The starting design is an 89-residue minibinder against a lipocalin-like domain-containing protein from Sphingobacterium. Its first and last strands lie against the target's strands, meeting both hydrophobic and polar side chains.

Target sequence: MKMKLTYAAVLGLMSLAIVGCSKDDDPKPVNFKDHNVTATITLSKEFKKAEQDNFSVTISGGKENGTFVDWDVNGTKRTDDIVHLGTDDFDGGKTIVLKSLEKFQFGSLDFGGFEFGNTPYTVTWKIEDNGKVLDEGSKVVVKDADPKFLKMFSFNEID

Starting design: RRLASLRIAIAPNGEVIIELPDDVDIAEVFRSVDGIEVLEEDDDSVTVRIDTPDGTVTATVDKDTYKPTPQSVPSDGEMLFLTAFFFVD

Predicted structure:
């Protein structure tokens, strides 16, 4: 089955591995690290769609068997292979907590936006993997001075 | 062999950011991803079309720096994030 590139690329076996898989050597077992991820992302009340502010969050978790895990998003279960949240989900300011509902072995979390309006907004984030904080912080997004915010995380380590 | 990722961010101002690990054949990676079409390739660069829900992105990517030069980007006002995983020998 071909994977479609939409908001986030679908996880799966890449054709590049096929070129390497024709060798007569036994493939080594790959032990991917297990991940349980919680992402907490807060946009301040100054974030407004009417001000042409924009923000997107994309998250996915793939298991070694090629299936995707489900996510809890503010208490609501999402069964999409790739969970996307956009400007409408944060308009007027909001905290969104995304939690993986099972362990996964490879995945991604990307979030960011631009400030086009006259009023800066603040993004605050805390990213946890297996109960440990990978990254946390706060940044004011300001038109013309520092109008872009972007964070990109990969969960693909091999034990 | 190891698992690696292709990461693409497309900003509403027309910026395109592409992240790949060092020492990969970027044209071969692009050819392996459903939704990416290689339009042209020469010694120094590869030109791709990327399908997104908001339209298509066309960009020329430098093979040495991985820096994209966008030729067309859909206008919708949101950041788009695209990721593909692949194996590297």
């Amino acid at each position: 089955m071909k994977m479609k590139l939409t908001y986030a690329a679908v996880l799966g076996l890449m054709s590049l591995a096929i070129v390497g898989c024709s060798k007569d050597d036994d493939p080594k077992p790959v032990n991917f690290k297990d991940h349980n991820v919680t992402a907490t992302i807060t946009l301040s009340k100054e974030f407004k769609k009417a001000e042409q502010d924009n923000f997107s969050v994309t998250i996915s978790g793939g298991k070694e068997n090629g299936t995707f895990v489900d996510w809890d998003v503010n208490g609501t279960k999402r069964t999409d292979d790739i969970v996307h949240l956009g400007t409408d989900d944060f308009d007027g300011g909001k905290t969104i907590v995304l939690k993986s509902l099972e362990k996964f072995q490879f995945g991604s979390l990307d979030f960011g936006g631009f400030e086009f309006g006259n009023t800066p907004y603040t993004v605050t984030w805390k990213i946890e993997d297996n109960g440990k904080v990978l990254d946390e912080g706060s940044k004011v997004v300001v038109k013309d001075a520092d109008p872009k915010f972007l964070k990109m995380f990969s969960f693909n380590e091999i034990d | 062999r190891r698992l690696a990722s292709l990461r693409i961010a497309i900003a509403p101002n027309g910026e395109v950011i592409i992240e790949l690990p060092d020492d990969v054949d970027i044209a071969e990676v692009f050819r392996s991803v459903d939704g990416i079409e290689v339009l042209e390739e020469d010694d120094d660069s590869v030109t791709v079309r990327i399908d997104t829900p908001d339209g298509t992105v066309t960009a020329t990517v430098d093979k040495d720096t991985y820096k994209p030069t966008p030729q067309s980007v859909p206008s919708d006002g949101e950041m788009l994030f695209l990721t593909a995983f692949f194996f590297v020998d």

Binder R7 forms a salt bridge with target D110, while binder L3, F81 and F85 pack against the surrounding surface. All structures and outcomes here are computed rather than measured, and real binding may differ. Residues belong to the binder unless marked as the target's.

## Variant 1: D34G, D51N, P53A

As far as predicted binding goes, D34G, D51N and P53A together are detrimental. None of these positions has a steady contact before or after, but the binder shifts, losing E78's hydrogen bond to the target T87 side chain and L82's packing against target Y7. We keep the starting design.

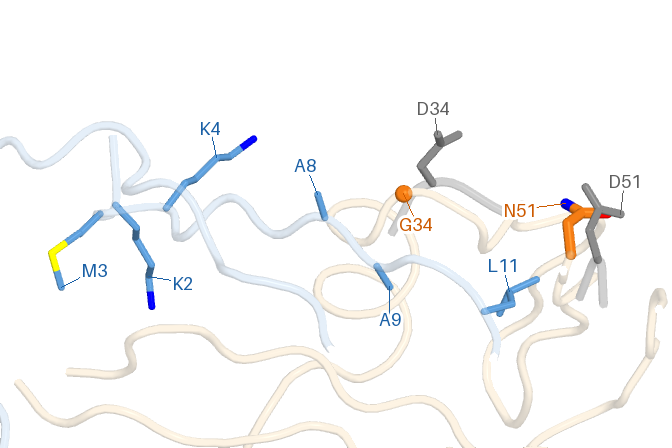
D34G and D51N near target K2, M3 and K4, with old side chains gray, new ones orange and target residues blue. Here and below, any dashes link polar atoms that lie close in one sampled model; some don't hold up in repeat predictions, and the text doesn't count them.

## Variant 2: A11L, P12Y, V29M

It seems that A11L, P12Y and V29M are unfavorable to predicted binding. A11 and P12 originally rest against target F114, so larger side chains may crowd it. The variant cannot be placed reliably, leaving that explanation uncertain.

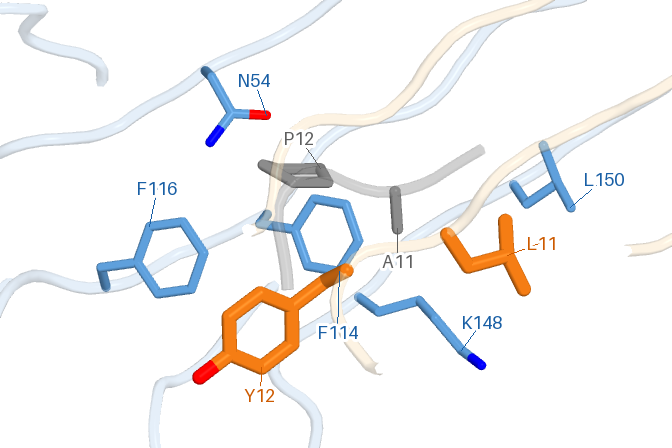
A11L and P12Y near target F114 and F116.

## Variant 3: R7K, P68A, L80H

If we introduce R7K, P68A and L80H, we see much tighter predicted binding. K7 keeps arginine's salt bridge to target D110 and hydrogen bond to the target F153 backbone, while trading a hydrogen bond with target S154 for one with target S108. The slimmer lysine may fit better here. Positions 68 and 80 make no steady contact but could contribute indirectly. All three edits carry forward.

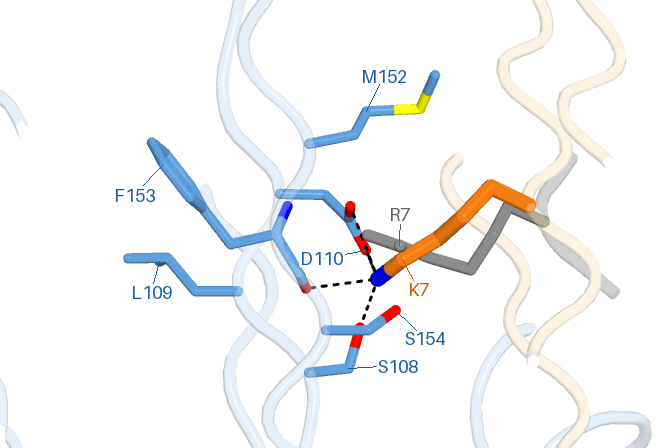
R7K among target S108, D110 and F153.

## Variant 4: K7R, K67R, H80L

For modelled binding, K7R, K67R and H80L are strongly detrimental. The binder moves, and both position 7 and T83 lose their hydrogen bonds to target S108. L80 only grazes target Y7, and R67 has no steady partner. This suggests that K7, H80 or both matter.

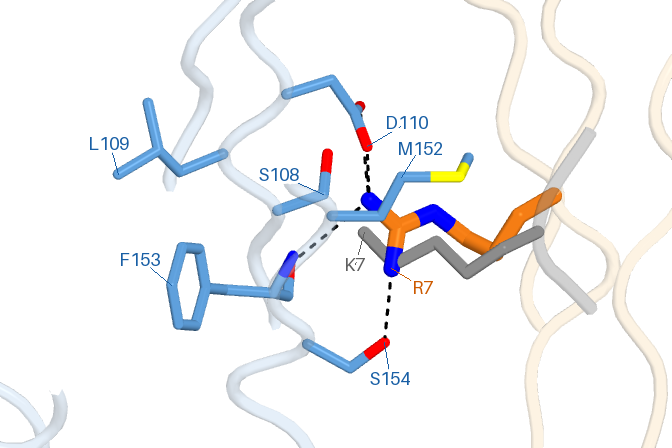
K7R beside target S108, D110 and S154.

## Variant 5: I26P, D54L

Placed in the best design so far, I26P and D54L appear favorable to predicted binding. Neither position steadily touches the target before or after. F81 gains packing against target M152, but the contacts offer no direct explanation. Both edits carry forward.

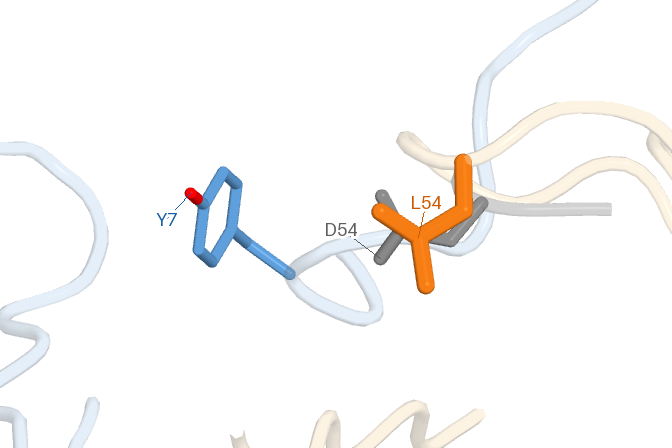
D54L shown with target Y7.

## Variant 6: V33N, I36Y, F85K

With V33N, I36Y and F85K, we can expect looser binding. Positions 33 and 36 release target L5, and the binder shifts. K85 still lies against target F106 and adds hydrogen bonds to target N156 and the target G107 backbone, which may not repay the lost hydrophobic packing.

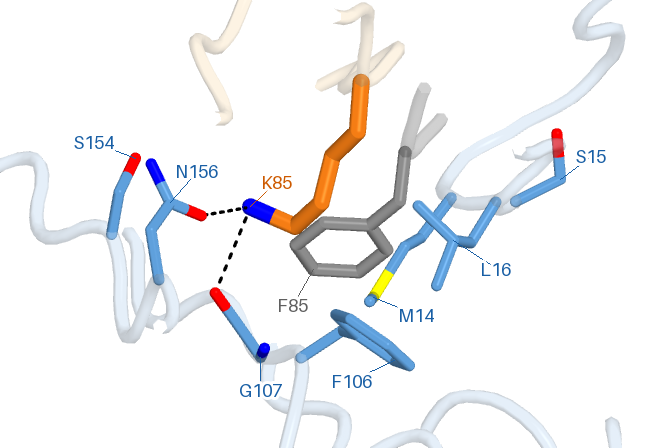
F85K near target F106, G107 and N156.

## Variant 7: S5N, E19L, D89L

In terms of computed binding, S5N, E19L and D89L are highly detrimental. N5 retains the hydrogen bond to target S154, and L19 the packing against target M152, but position 89 loosens its hold on target I18. Elsewhere, I17 leaves target L150 and K7 stops packing against target S154. No single edit can be blamed.

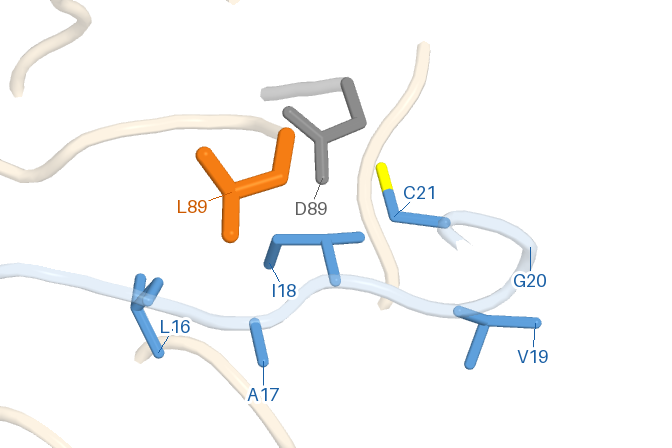
D89L near target L16 and I18.

## Variant 8: N13Y, L82Y

N13Y and L82Y seem inconsequential for predicted binding. Y13 meets target F114 and F116 just as asparagine does. As the binder shifts, position 82 exchanges target L5 and T6 for target V10, perhaps an even trade. Variant 5 remains the best design so far.

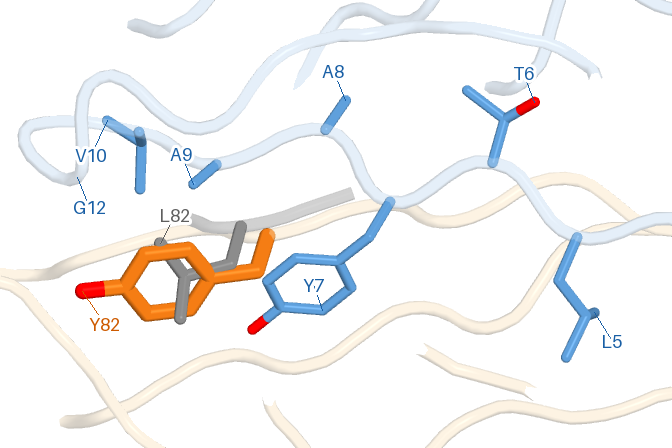
L82Y beside target L5, T6 and V10.

## Variant 9: A11L, N13W, E78Q

Introducing A11L, N13W and E78Q gives much looser modelled binding. Q78 loses glutamate's hydrogen bonds to target S56 and T87, possibly because a neutral amide is a weaker acceptor. L11 stays against target F114. W13 reaches target K148, whose salt bridge with binder E15 disappears as the binder moves.

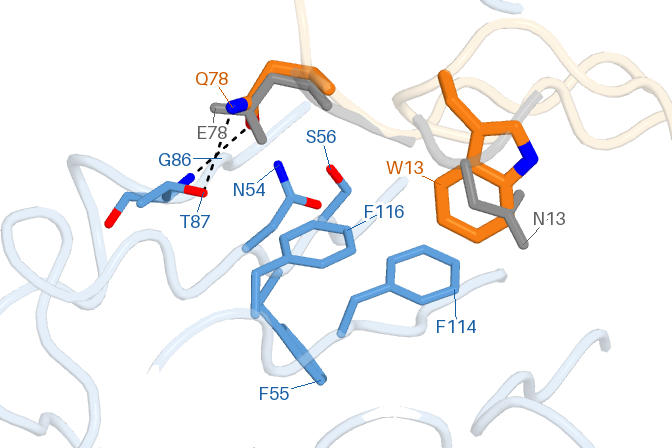
E78Q and N13W with target S56, T87, F114 and F116.

## Variant 10: K7R, N13D

As far as predicted binding goes, K7R with N13D is very harmful. R7 keeps the salt bridge to target D110 but loses the hydrogen bond to target S108. D13 gives up target F116 and pairs with target K148, while L3 loses target F32 and N156. An added salt bridge does not guarantee a better interface.

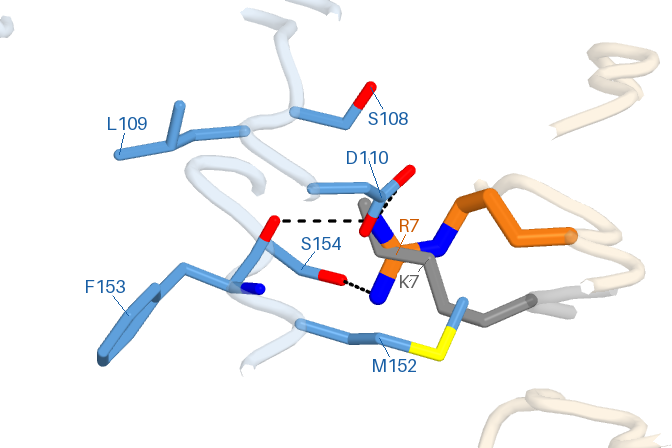
K7R among target S108, D110 and M152.

## Variant 11: S5T, K7R, N13D

In the best design so far, S5T, K7R and N13D look strongly unfavorable to computed binding. The losses at positions 3, 7 and 13 recur, and the binder shifts. T5 also lacks serine's hydrogen bond to target S154, though its own cost is unclear because the other edits already fare badly without it.

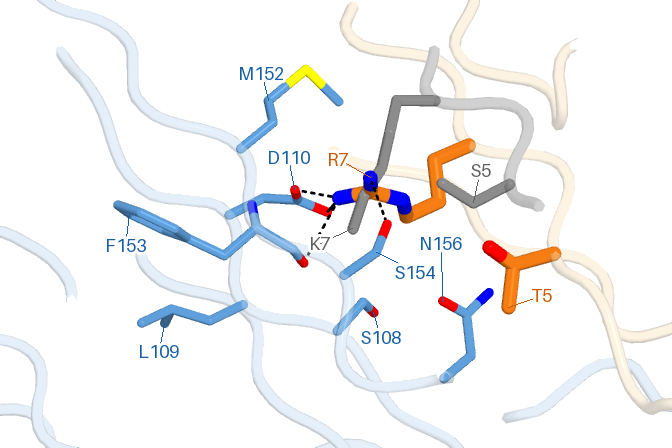
K7R and S5T near target D110, S154 and N156.

## Variant 12: T83M, D89V

If we introduce T83M and D89V, predicted binding becomes far looser. Beforehand, T83 hydrogen-bonds to target S108 and D89 rests against target I18. Methionine lacks threonine's hydroxyl, a plausible cost, but the variant's placement is too uncertain to show its contacts.

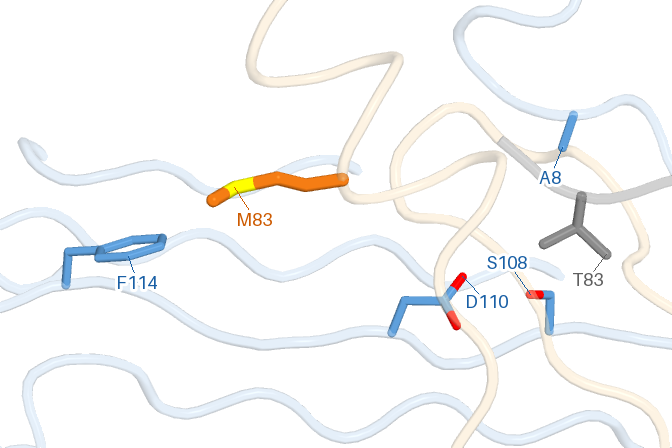
T83M, overlaid on the earlier design's placement, near target S108 and D110.

## Variant 13: K7Q, F81Y

For predicted binding, K7Q and F81Y are severely detrimental. Neutral Q7 replaces the salt bridge to target D110 with a hydrogen bond and loses target S108. In the shifted complex, Y81 gains hydrogen bonds to the target backbone but leaves target T58 and M152. Lost charge, altered packing or both could be responsible.

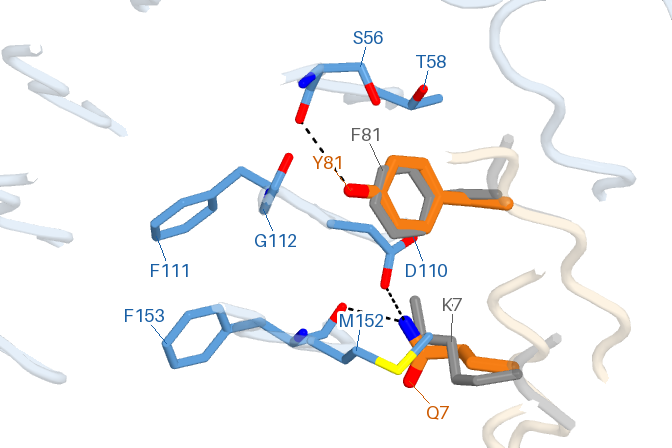
F81Y and K7Q among target S56, T58, D110 and M152.

## Variant 14: I17W, V24W

It seems that I17W and V24W are very unfavorable to modelled binding. W17 keeps target L150 and extends to target F114 and K148, while position 24 still has no steady contact. K7 stops packing against target D110, so the extra bulk may disturb the fit nearby.

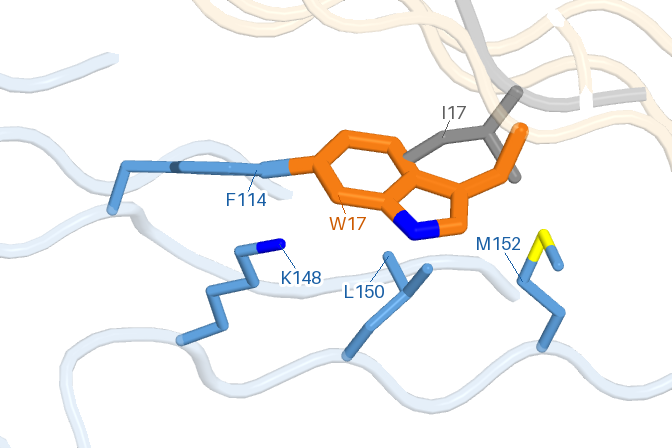
I17W beside target F114, K148 and L150.

## Variant 15: E19K, E78G

With E19K and E78G, we see looser predicted binding. Glycine has no side chain to maintain the hydrogen bonds to target S56 and T87, and position 19 now only brushes target M152. The binder also shifts, consistent with the loss of an anchor.

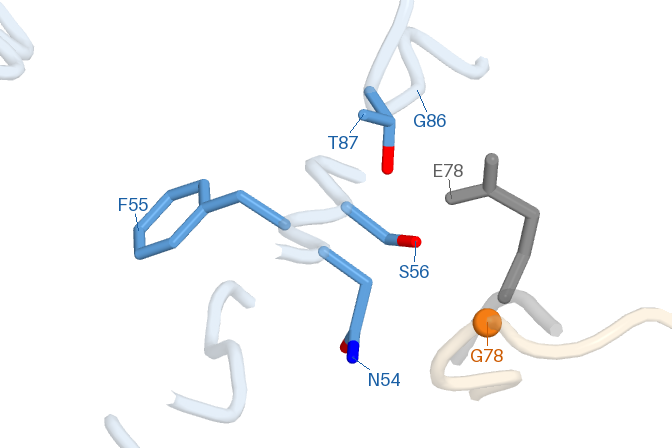
E78G near target S56 and T87.

## Variant 16: L3I, E15L, D89E

Where computed binding is concerned, L3I, E15L and D89E are detrimental. Isoleucine branches closer to the backbone than leucine, and I3 no longer reaches target L13 or F106. L15 cannot form the salt bridge to target K148, and E89 leaves target I18. Each loss could contribute.

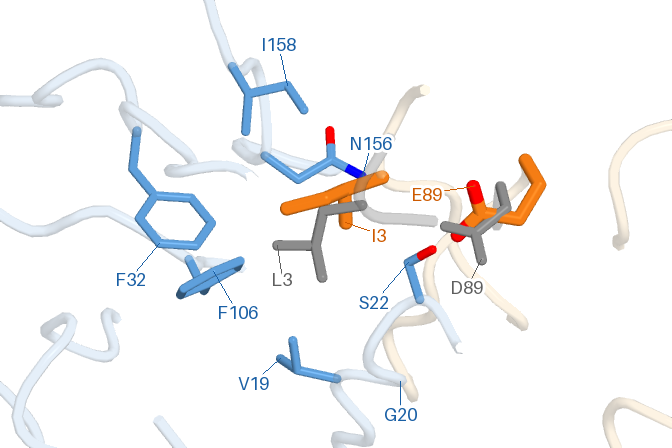
L3I and D89E with target V19, F32, F106 and N156.

## Variant 17: E28F, T83V

Added to the best design so far, E28F and T83V appear highly unfavorable to predicted binding. Valine resembles threonine in shape but has no hydroxyl, and the hydrogen bond to target S108 disappears. Position 28 has little contact before or after, making T83V the likelier cause, though it is not tested alone.

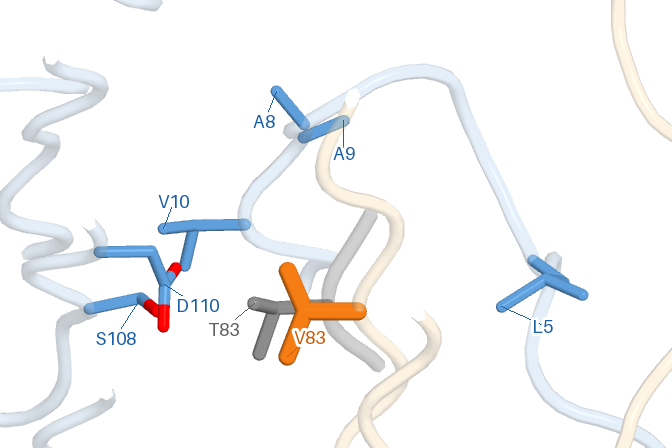
T83V near target V10, S108 and D110.

## What this target wants

The best design overall is variant 5, carrying R7K, I26P, D54L, P68A and L80H. It is predicted to bind far better than the start, with a confidently modelled interface.

Final design: RRLASLKIAIAPNGEVIIELPDDVDPAEVFRSVDGIEVLEEDDDSVTVRIDTPLGTVTATVDKDTYKATPQSVPSDGEMHFLTAFFFVD

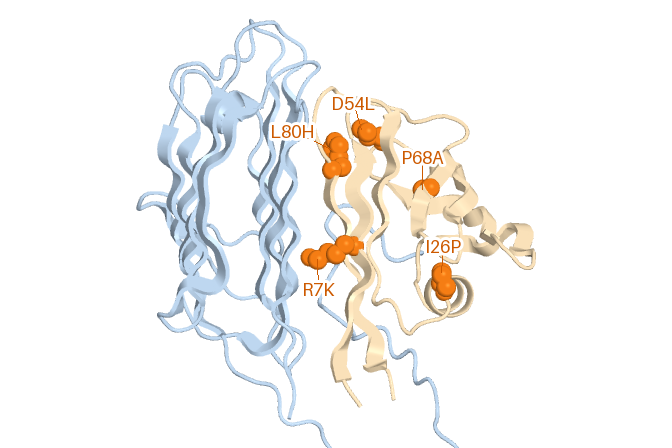
The final complex, with the target pale blue, the binder pale orange and side chains that differ from the start as orange spheres.

The predictions favor a closely fitted polar center: lysine at position 7, reaching target D110 and S108, and a small hydroxyl-bearing side chain at 83. They also favor glutamate at 78 for target S56 and T87, and at 15 for target K148. Around these, L3, I17, F81 and F85 supply hydrophobic packing, while compact A11 and P12 sit against target F114. P26 and L54 help as a pair, for reasons the contacts leave open.

The predictions disfavor designs that put arginine or glutamine at 7, remove the hydroxyl at 83 or the charge at 78, or add bulk at 11 or 17. Because every variant combines edits, these preferences for individual positions remain inferences.